User: The target is an antibiotic biosynthesis monooxygenase from Novosphingobium: MPIAIVGQFRIPVENLAAARPLMIAVIQASRAEAGCIEYNYAEDLLDPGLIRVSEIWESREHLAAHFKSAHMQRWIAERADLGLSSRQVTGFAAERGEPL

The starting binder is a nanobody: QVQLQESGGGLVQAGGSLRLSCAASGGTISRYTMGWFRQAPGKEREFVAASMHFIGYTYYADSVRGRFTISRDNAKNTVYLEMNSLKPEDTAVYYCAALKSNSDYSPRASEYDFWGQGTQVTVSS

Predicted structure:
């Protein structure tokens, strides 16, 4: 059963320049993981500092392995130092979607 | 707001076992990633174990892997930590914590939203 993740978090605007290369690194490493179908962070065009999150994983097991990865453990430490706040992430068990 | 209350701590000989309980009220544990942390005197609060209900997975600190087991009883709205093969190094105050998301995980105490009062575990050599 695929898992869809929708969420958001904030990075203080003064820390965005430092945060971007670190976010790029975790995105790239996560996209290389087995079972990662999508892994995206996007800056909200109307709300500086708000980062929108979307992910799709082939299974619960793949998502569980993602949290054990070295790049994810590193990002968890880095985002605390960057002042990450207001993190809200929700998972949905979903059937595989089709292009519209 | 979820409120958490630990119990089951005490004094035990090295090699012994204890089972800690964390009773939750004001919210259902299935909506949270539930965790156990511990703090020895003069040390920072450290990660012990976490349970993610949504994905059915548990995570353990390397120092406790194979000896400790986290589990849930959703009907009793309670989380457990079964501790076997206890060592003097396991002596600490043990805290139950909840992260406000059923699909997120962190080994960092600063990312957890709700905390119990703690229960003392003392392992004598």
């Amino acid at each position: 059963m695929p898992i869809a993740i929708v969420g958001q978090f904030r990075i203080p605007v003064e820390n965005l320049a430092a945060a971007r290369p670190l976010m790029i690194a975790v995105i790239q490493a996560s996209r290389a993981e087995a079972g990662c179908i999508e892994y995206n962070y996007a800056e909200d065009l109307l709300d500086p500092g708000l980062i929108r999150v979307s992910e799709i994983w082939e299974s619960r097991e793949h998502l569980a392995a993602h949290f054990k990865s070295a790049h994810m453990q590193r990002w968890i430490a880095e985002r605390a130092d960057l002042g990450l706040s207001s993190r809200q992430v929700t998972g949905f068990a979903a059937e595989r979607g089709e292009p519209l | 707001q979820v409120q958490l209350q630990e119990s089951g701590g005490g004094l035990v000989q090295a090699g012994g076992s204890l089972r800690l309980s964390c009773a939750a009220s004001g919210g259902t544990i299935s909506r949270y990633t539930m965790g156990w942390f511990r703090q020895a005197p003069g040390k920072e609060r450290e990660f012990v174990a976490a349970s993610m209900h949504f994905i059915g997975y548990t995570y353990y600190a390397d120092s406790v892997r194979g000896r400790f087991t986290i589990s849930r009883d959703n009907a009793k709205n309670t989380v457990y930590l079964e501790m076997n093969s206890l060592k003097p190094e396991d002596t600490a105050v043990y805290y139950c914590a909840a992260l406000k998301s059923n699909s997120d995980y962190s080994p960092r105490a600063s990312e957890y939203d709700f905390w119990g009062q703690g229960t003392q575990v003392t392992v004598s050599s």

Where do they meet?

Expert: The nanobody's CDR2 loop lies against the target helix spanning Arg60 to Lys68 and reaches strand residues Ile3, Gly91 and Phe92. CDR3 covers target Phe67, the helix around Ile76, Arg87 and the strand backbone at Val89 and Gly91. Numbering is sequential along each chain, without an antibody scheme. All structures and binding outcomes here are computer predictions, not measurements.

User: Is p.Phe54Gln in CDR2, with p.Tyr105Gln and p.Arg108Phe in CDR3, predicted to improve on the start, our first reference?

Expert: No, it is a large step backward. In the reference, binder Phe54 rests against target Ile3, Gly91 and Phe92, Tyr105 against target Phe67, and Arg108 against target Ile76, Ala77 and Ala80. The new design has no reliable placement. Losing two aromatic contacts may be responsible, but the swaps cannot be judged separately.

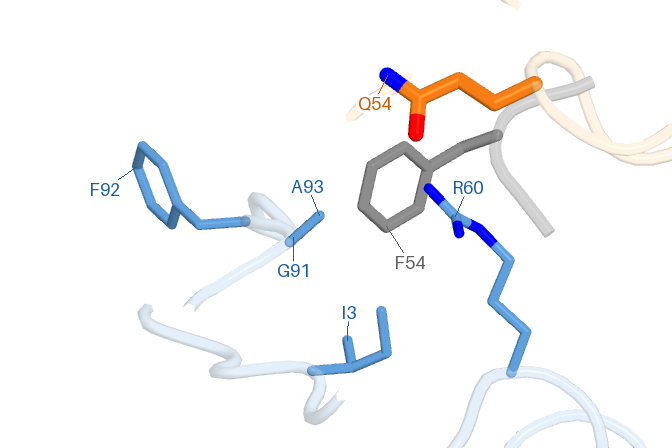
The p.Phe54Gln swap is overlaid on the reference pose, old side chain gray and new orange, with target Ile3, Arg60 and Gly91 to Ala93 in blue. Dashes in these pictures mark polar contacts in a single prediction; the description keeps to bonds found in a majority of the models.

User: Is it correct that p.Phe54His alone outperforms the reference?

Expert: No, it is predicted to underperform badly, and its position on the target is uncertain. Histidine keeps a ring but is smaller and more polar, probably a poor match for the nonpolar patch at target Ile3 and Phe92.

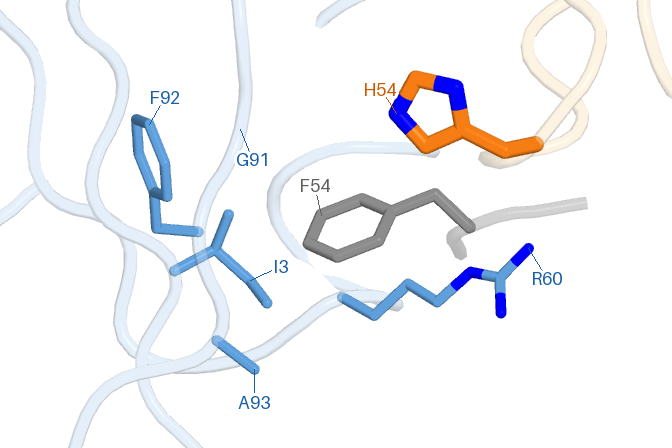
The p.Phe54His swap is shown with target Ile3, Arg60 and Phe92.

User: How does binding shift with p.Phe54Ser?

Expert: Predicted binding shifts sharply downward, and no dependable complex emerges. Serine could still make the reference's backbone hydrogen bond to target Arg60, so the missing phenyl ring is the likelier cause.

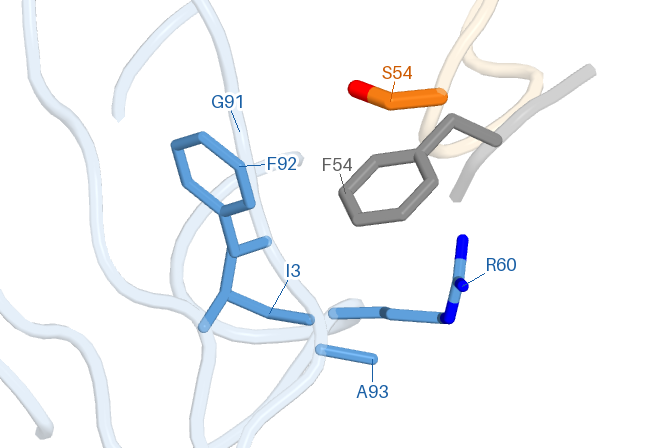
The p.Phe54Ser swap appears beside target Ile3, Arg60 and Phe92.

User: Does binding rise after p.Phe54His, p.Tyr59Val and p.Ser103Thr together?

Expert: No, computed binding falls steeply. In the reference, CDR2's Tyr59 lies against target Phe67 and Lys68 and hydrogen-bonds to the Ala64 backbone, while CDR3's Ser103 bonds to the target backbone at Val89 and Gly91. The new contacts are unresolved. Histidine alone already does great damage, so this design says little about the other swaps.

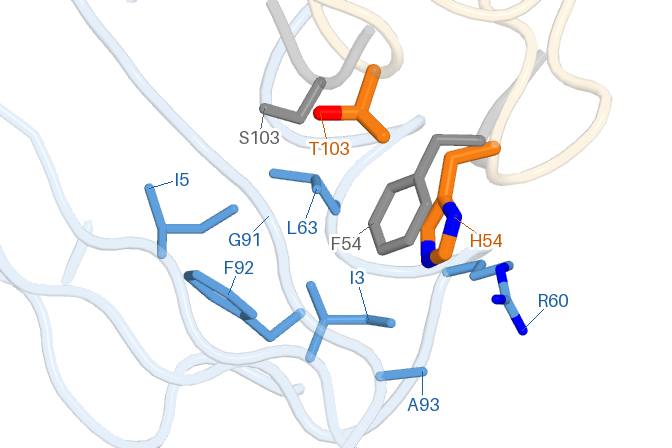
The p.Phe54His and p.Ser103Thr swaps are overlaid on the reference pose near target Ile3, Ile5, Leu63 and Gly91.

User: Is p.Met52Val, in CDR2, an upgrade?

Expert: Yes, it is a predicted upgrade and becomes the reference. Methionine touches target Phe67, whereas valine makes no lasting target contact, and binder Ile55 now reaches Phe67. The shorter, branched side chain may let the loop settle so that its neighbour does the packing.

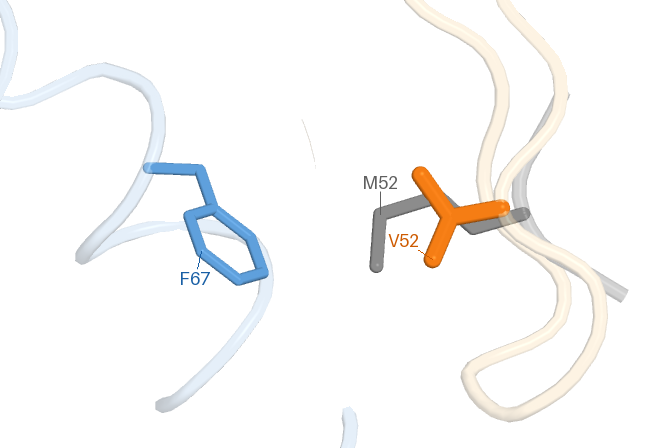
The p.Met52Val swap is shown with target Phe67.

User: What is your verdict on p.Ser101Tyr in CDR3: help, hindrance or neither?

Expert: A hindrance to predicted binding. Serine hydrogen-bonds to the backbone of target Val89. Tyrosine gives that up, bonding to target Gln88 and leaning on Gln88 and Val89, while binder Arg108 gains contact with target Ala80. The added contacts apparently do not make up for serine's close fit to the backbone.

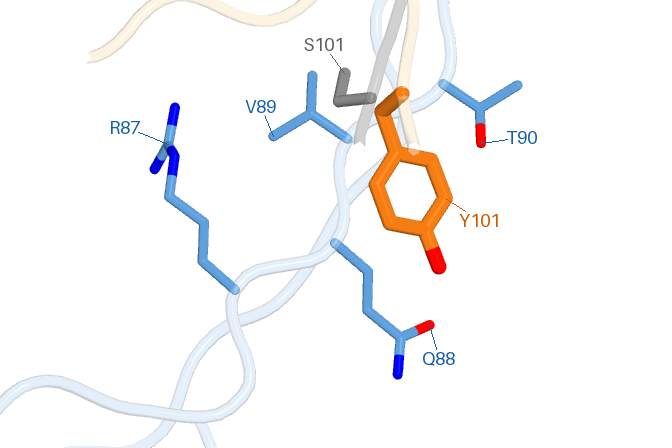
The p.Ser101Tyr swap appears alongside target Arg87 to Thr90.

User: Is p.Ile55Phe, in CDR2, predicted to improve on the reference?

Expert: No, it is a major step backward. Isoleucine fits among target Arg60, Leu63, Ala64 and Phe67, and the phenylalanine design cannot be placed with confidence. Both residues are hydrophobic, which suggests that shape matters against this helix.

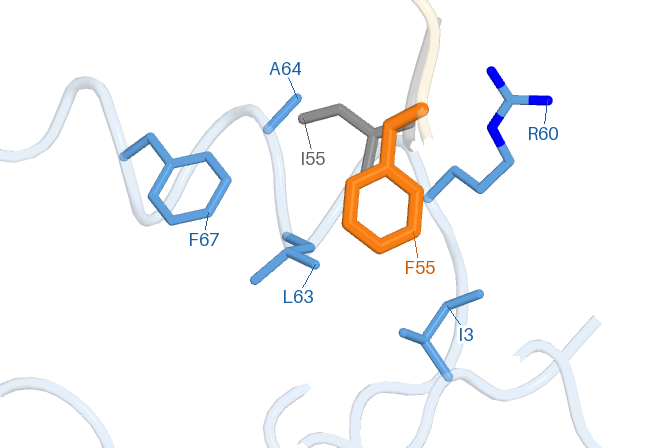
The p.Ile55Phe swap is shown with target Arg60, Leu63, Ala64 and Phe67.

User: Does p.Ser106Asn, in CDR3, outperform the reference?

Expert: No, it underperforms heavily in the predictions. Serine only grazes target Ile76, and the asparagine design has no trustworthy pose. The contacts do not explain so large a loss.

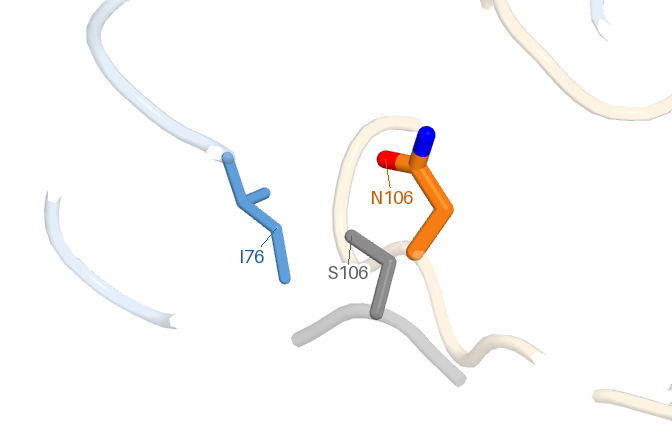
The p.Ser106Asn swap appears beside target Ile76.

User: How does binding shift, if at all, with p.Ser110Asn in the same loop?

Expert: Modelled binding shifts downward. Serine has no persistent target contact, while asparagine brushes target Ala80, and binder Glu111 gains a salt bridge to target Arg87. These gains leave the decline unexplained.

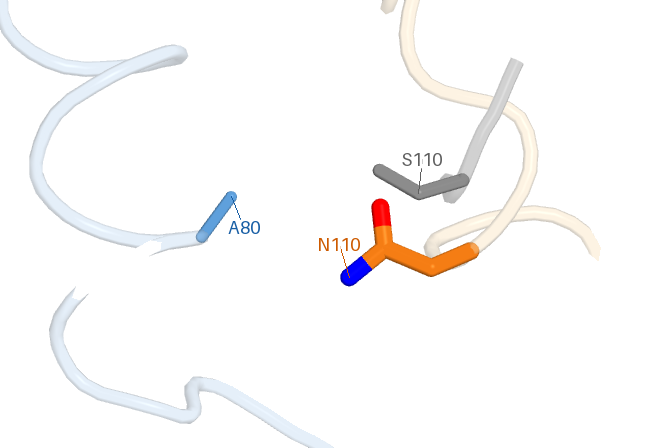
The p.Ser110Asn swap is shown with target Ala80.

User: Does binding rise after p.Ser101Leu?

Expert: No, it is predicted to fall a long way, with no convincing pose. Leucine has no hydroxyl to offer the backbone of target Val89. Together with the tyrosine result, this suggests that the position needs a small hydrogen-bonding side chain.

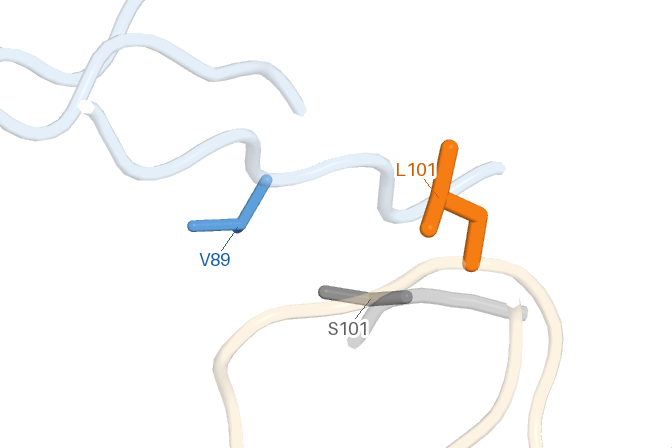
The p.Ser101Leu swap appears beside target Val89.

User: Is p.Asp104Ala, in CDR3, an upgrade?

Expert: No, it is a severe predicted downgrade. Aspartate forms a salt bridge with target Arg87, which uncharged alanine cannot do. The design has no reliable placement, so that charge pair probably helps anchor the loop.

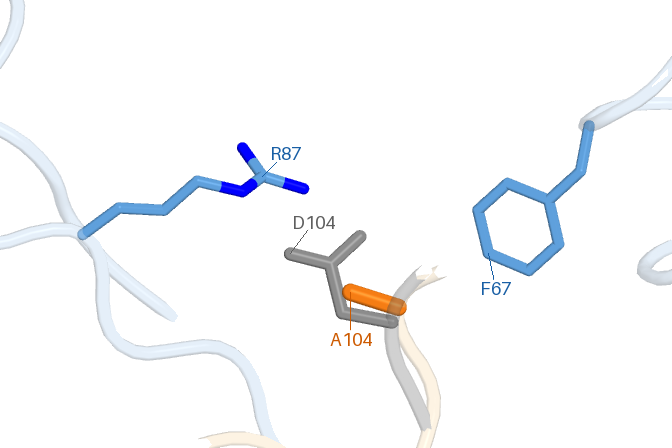
The p.Asp104Ala swap is overlaid on the reference pose with target Phe67 and Arg87.

User: Is p.Ile55Gln a help, a hindrance or neither?

Expert: A large hindrance to computed binding, and the new contacts are uncertain. Glutamine brings a flexible polar amide to where isoleucine meets target Leu63, Ala64 and Phe67. Since phenylalanine also fares poorly, this spot seems to favor a compact nonpolar residue.

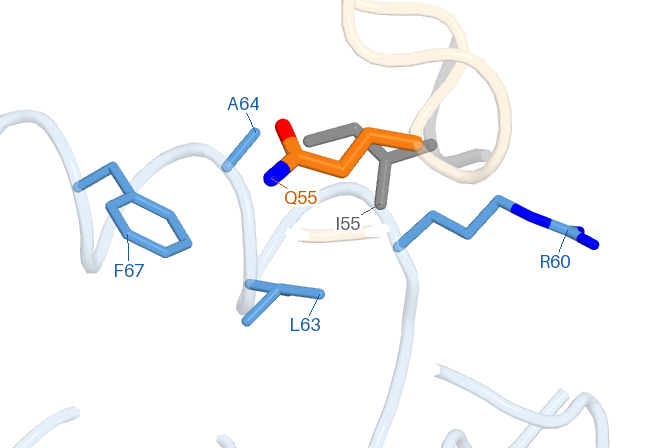
The p.Ile55Gln swap is shown with target Arg60, Leu63, Ala64 and Phe67.

User: Are p.Tyr59Phe, p.Lys100Ala and p.Arg108Gln together predicted to be an improvement?

Expert: Yes, an improvement, and all three join Val52 in the new reference. Binder Phe59 loses tyrosine's hydrogen bond but keeps its ring against target Ala64, Phe67 and Lys68. In CDR3, position 100 has no stable target contact before or after, and Gln108 meets target Ile76 and Ala80 where arginine meets Ile76 and Ala77. Shedding two positive charges may suit this arginine-rich site, but no single swap can take the credit.

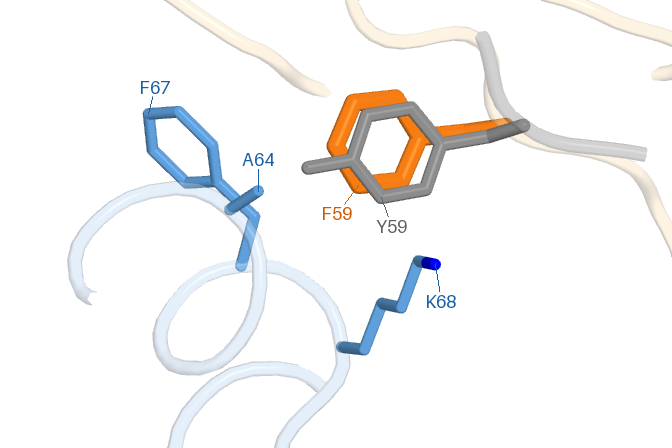
The p.Tyr59Phe swap appears with target Ala64, Phe67 and Lys68.

User: Does a design with p.Phe54Trp, p.Phe59Met and p.Ser103Tyr outperform that reference?

Expert: No, it is predicted to underperform by a wide margin, and its pose is unresolved. The swaps enlarge the ring beside target Ile3, remove the ring beside target Phe67, and add bulk where serine bonds to the target strand. Either crowding or lost packing could be responsible.

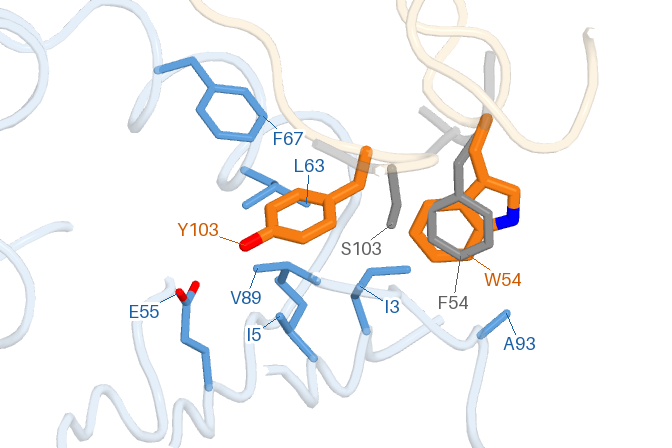
The p.Phe54Trp and p.Ser103Tyr swaps are shown with target Ile3, Phe67, Val89 and Ala93.

User: How does binding shift with p.Ile55Phe on the current reference?

Expert: Predicted binding again shifts far downward. This time the ring can be placed against target Arg60, Leu63 and Phe67, but both it and binder Phe59 lose touch with target Ala64. Binder Glu111 gains a salt bridge to target Arg87 without rescuing the design. The larger ring may wedge CDR2 away from the helix.

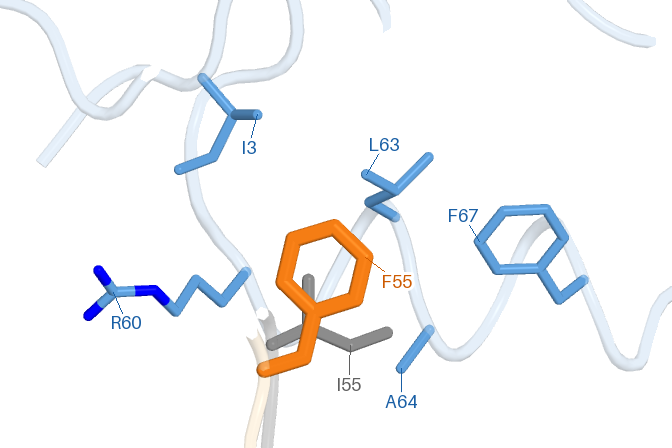
The p.Ile55Phe swap appears among target Ile3, Arg60, Leu63, Ala64 and Phe67.

User: Does binding rise after p.Phe59Leu, p.Asp104Glu and p.Tyr105His?

Expert: No, modelled binding falls sharply, leaving no dependable pose. Two rings that contact target Phe67 become smaller side chains, and the acid paired with target Arg87 grows longer. Similar chemistry may be insufficient when the geometry changes, though the individual effects are unknown.

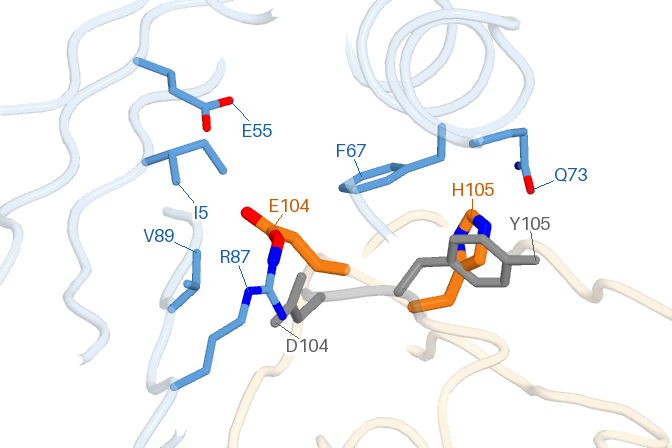
The p.Asp104Glu and p.Tyr105His swaps are shown with target Phe67, Gln73, Arg87 and Val89.

User: Is p.Pro107Ser, in CDR3, an upgrade?

Expert: Yes, it is a predicted upgrade and becomes the reference. Proline rests on target Ile76. Serine only skims target Gln73 and Ile76, but binder Tyr105 now packs against Ile76. Removing proline's backbone constraint may let the loop bring that tyrosine closer.

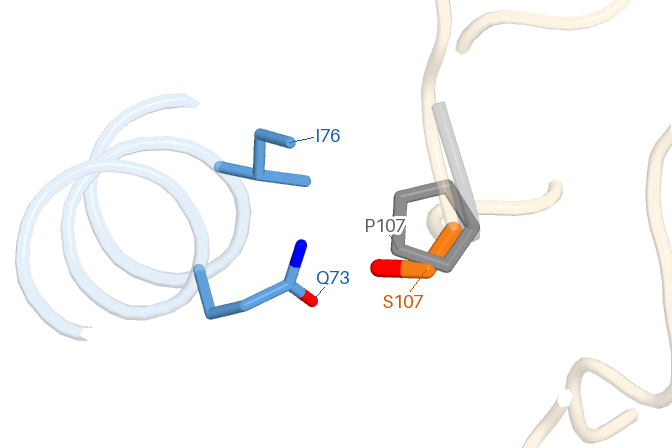
The p.Pro107Ser swap appears beside target Gln73 and Ile76.

User: Which design is best overall?

Expert: The one carrying p.Met52Val, p.Tyr59Phe, p.Lys100Ala, p.Pro107Ser and p.Arg108Gln, which is predicted to bind far better than the start and has a confidently modelled interface: QVQLQESGGGLVQAGGSLRLSCAASGGTISRYTMGWFRQAPGKEREFVAASVHFIGYTFYADSVRGRFTISRDNAKNTVYLEMNSLKPEDTAVYYCAALASNSDYSSQASEYDFWGQGTQVTVSS

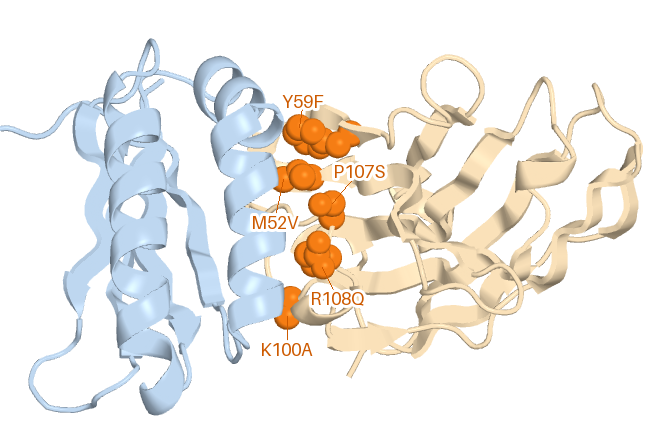
The final complex shows the target in pale blue and the binder in pale orange, with side chains that differ from the start as orange spheres.

User: What does this target want from a binder?

Expert: In CDR2, the predictions favor closely fitted nonpolar side chains: Phe54 on target Ile3 and Gly91 to Ala93, and compact Ile55 on the helix at target Leu63 and Phe67. Binder Tyr57 and Phe59 add rings around target Ala64, though neither is tested alone.

In CDR3, they favor small Ser101 bonding to the target Val89 backbone and acidic Asp104 pairing with target Arg87. The best design also bonds Ser103 to the target Gly91 backbone, pairs Glu111 with target Arg79, lays Tyr105 across target Phe67 and Ile76, and sets neutral Gln108 against target Ile76 and Ala80. Smaller residues at binder positions 52 and 107 seem to help their neighbours pack.

The predictions argue against polar replacements at binder positions 54 and 55, extra bulk at 55 or 101, losing the acid at 104, and asparagine at 106 or 110.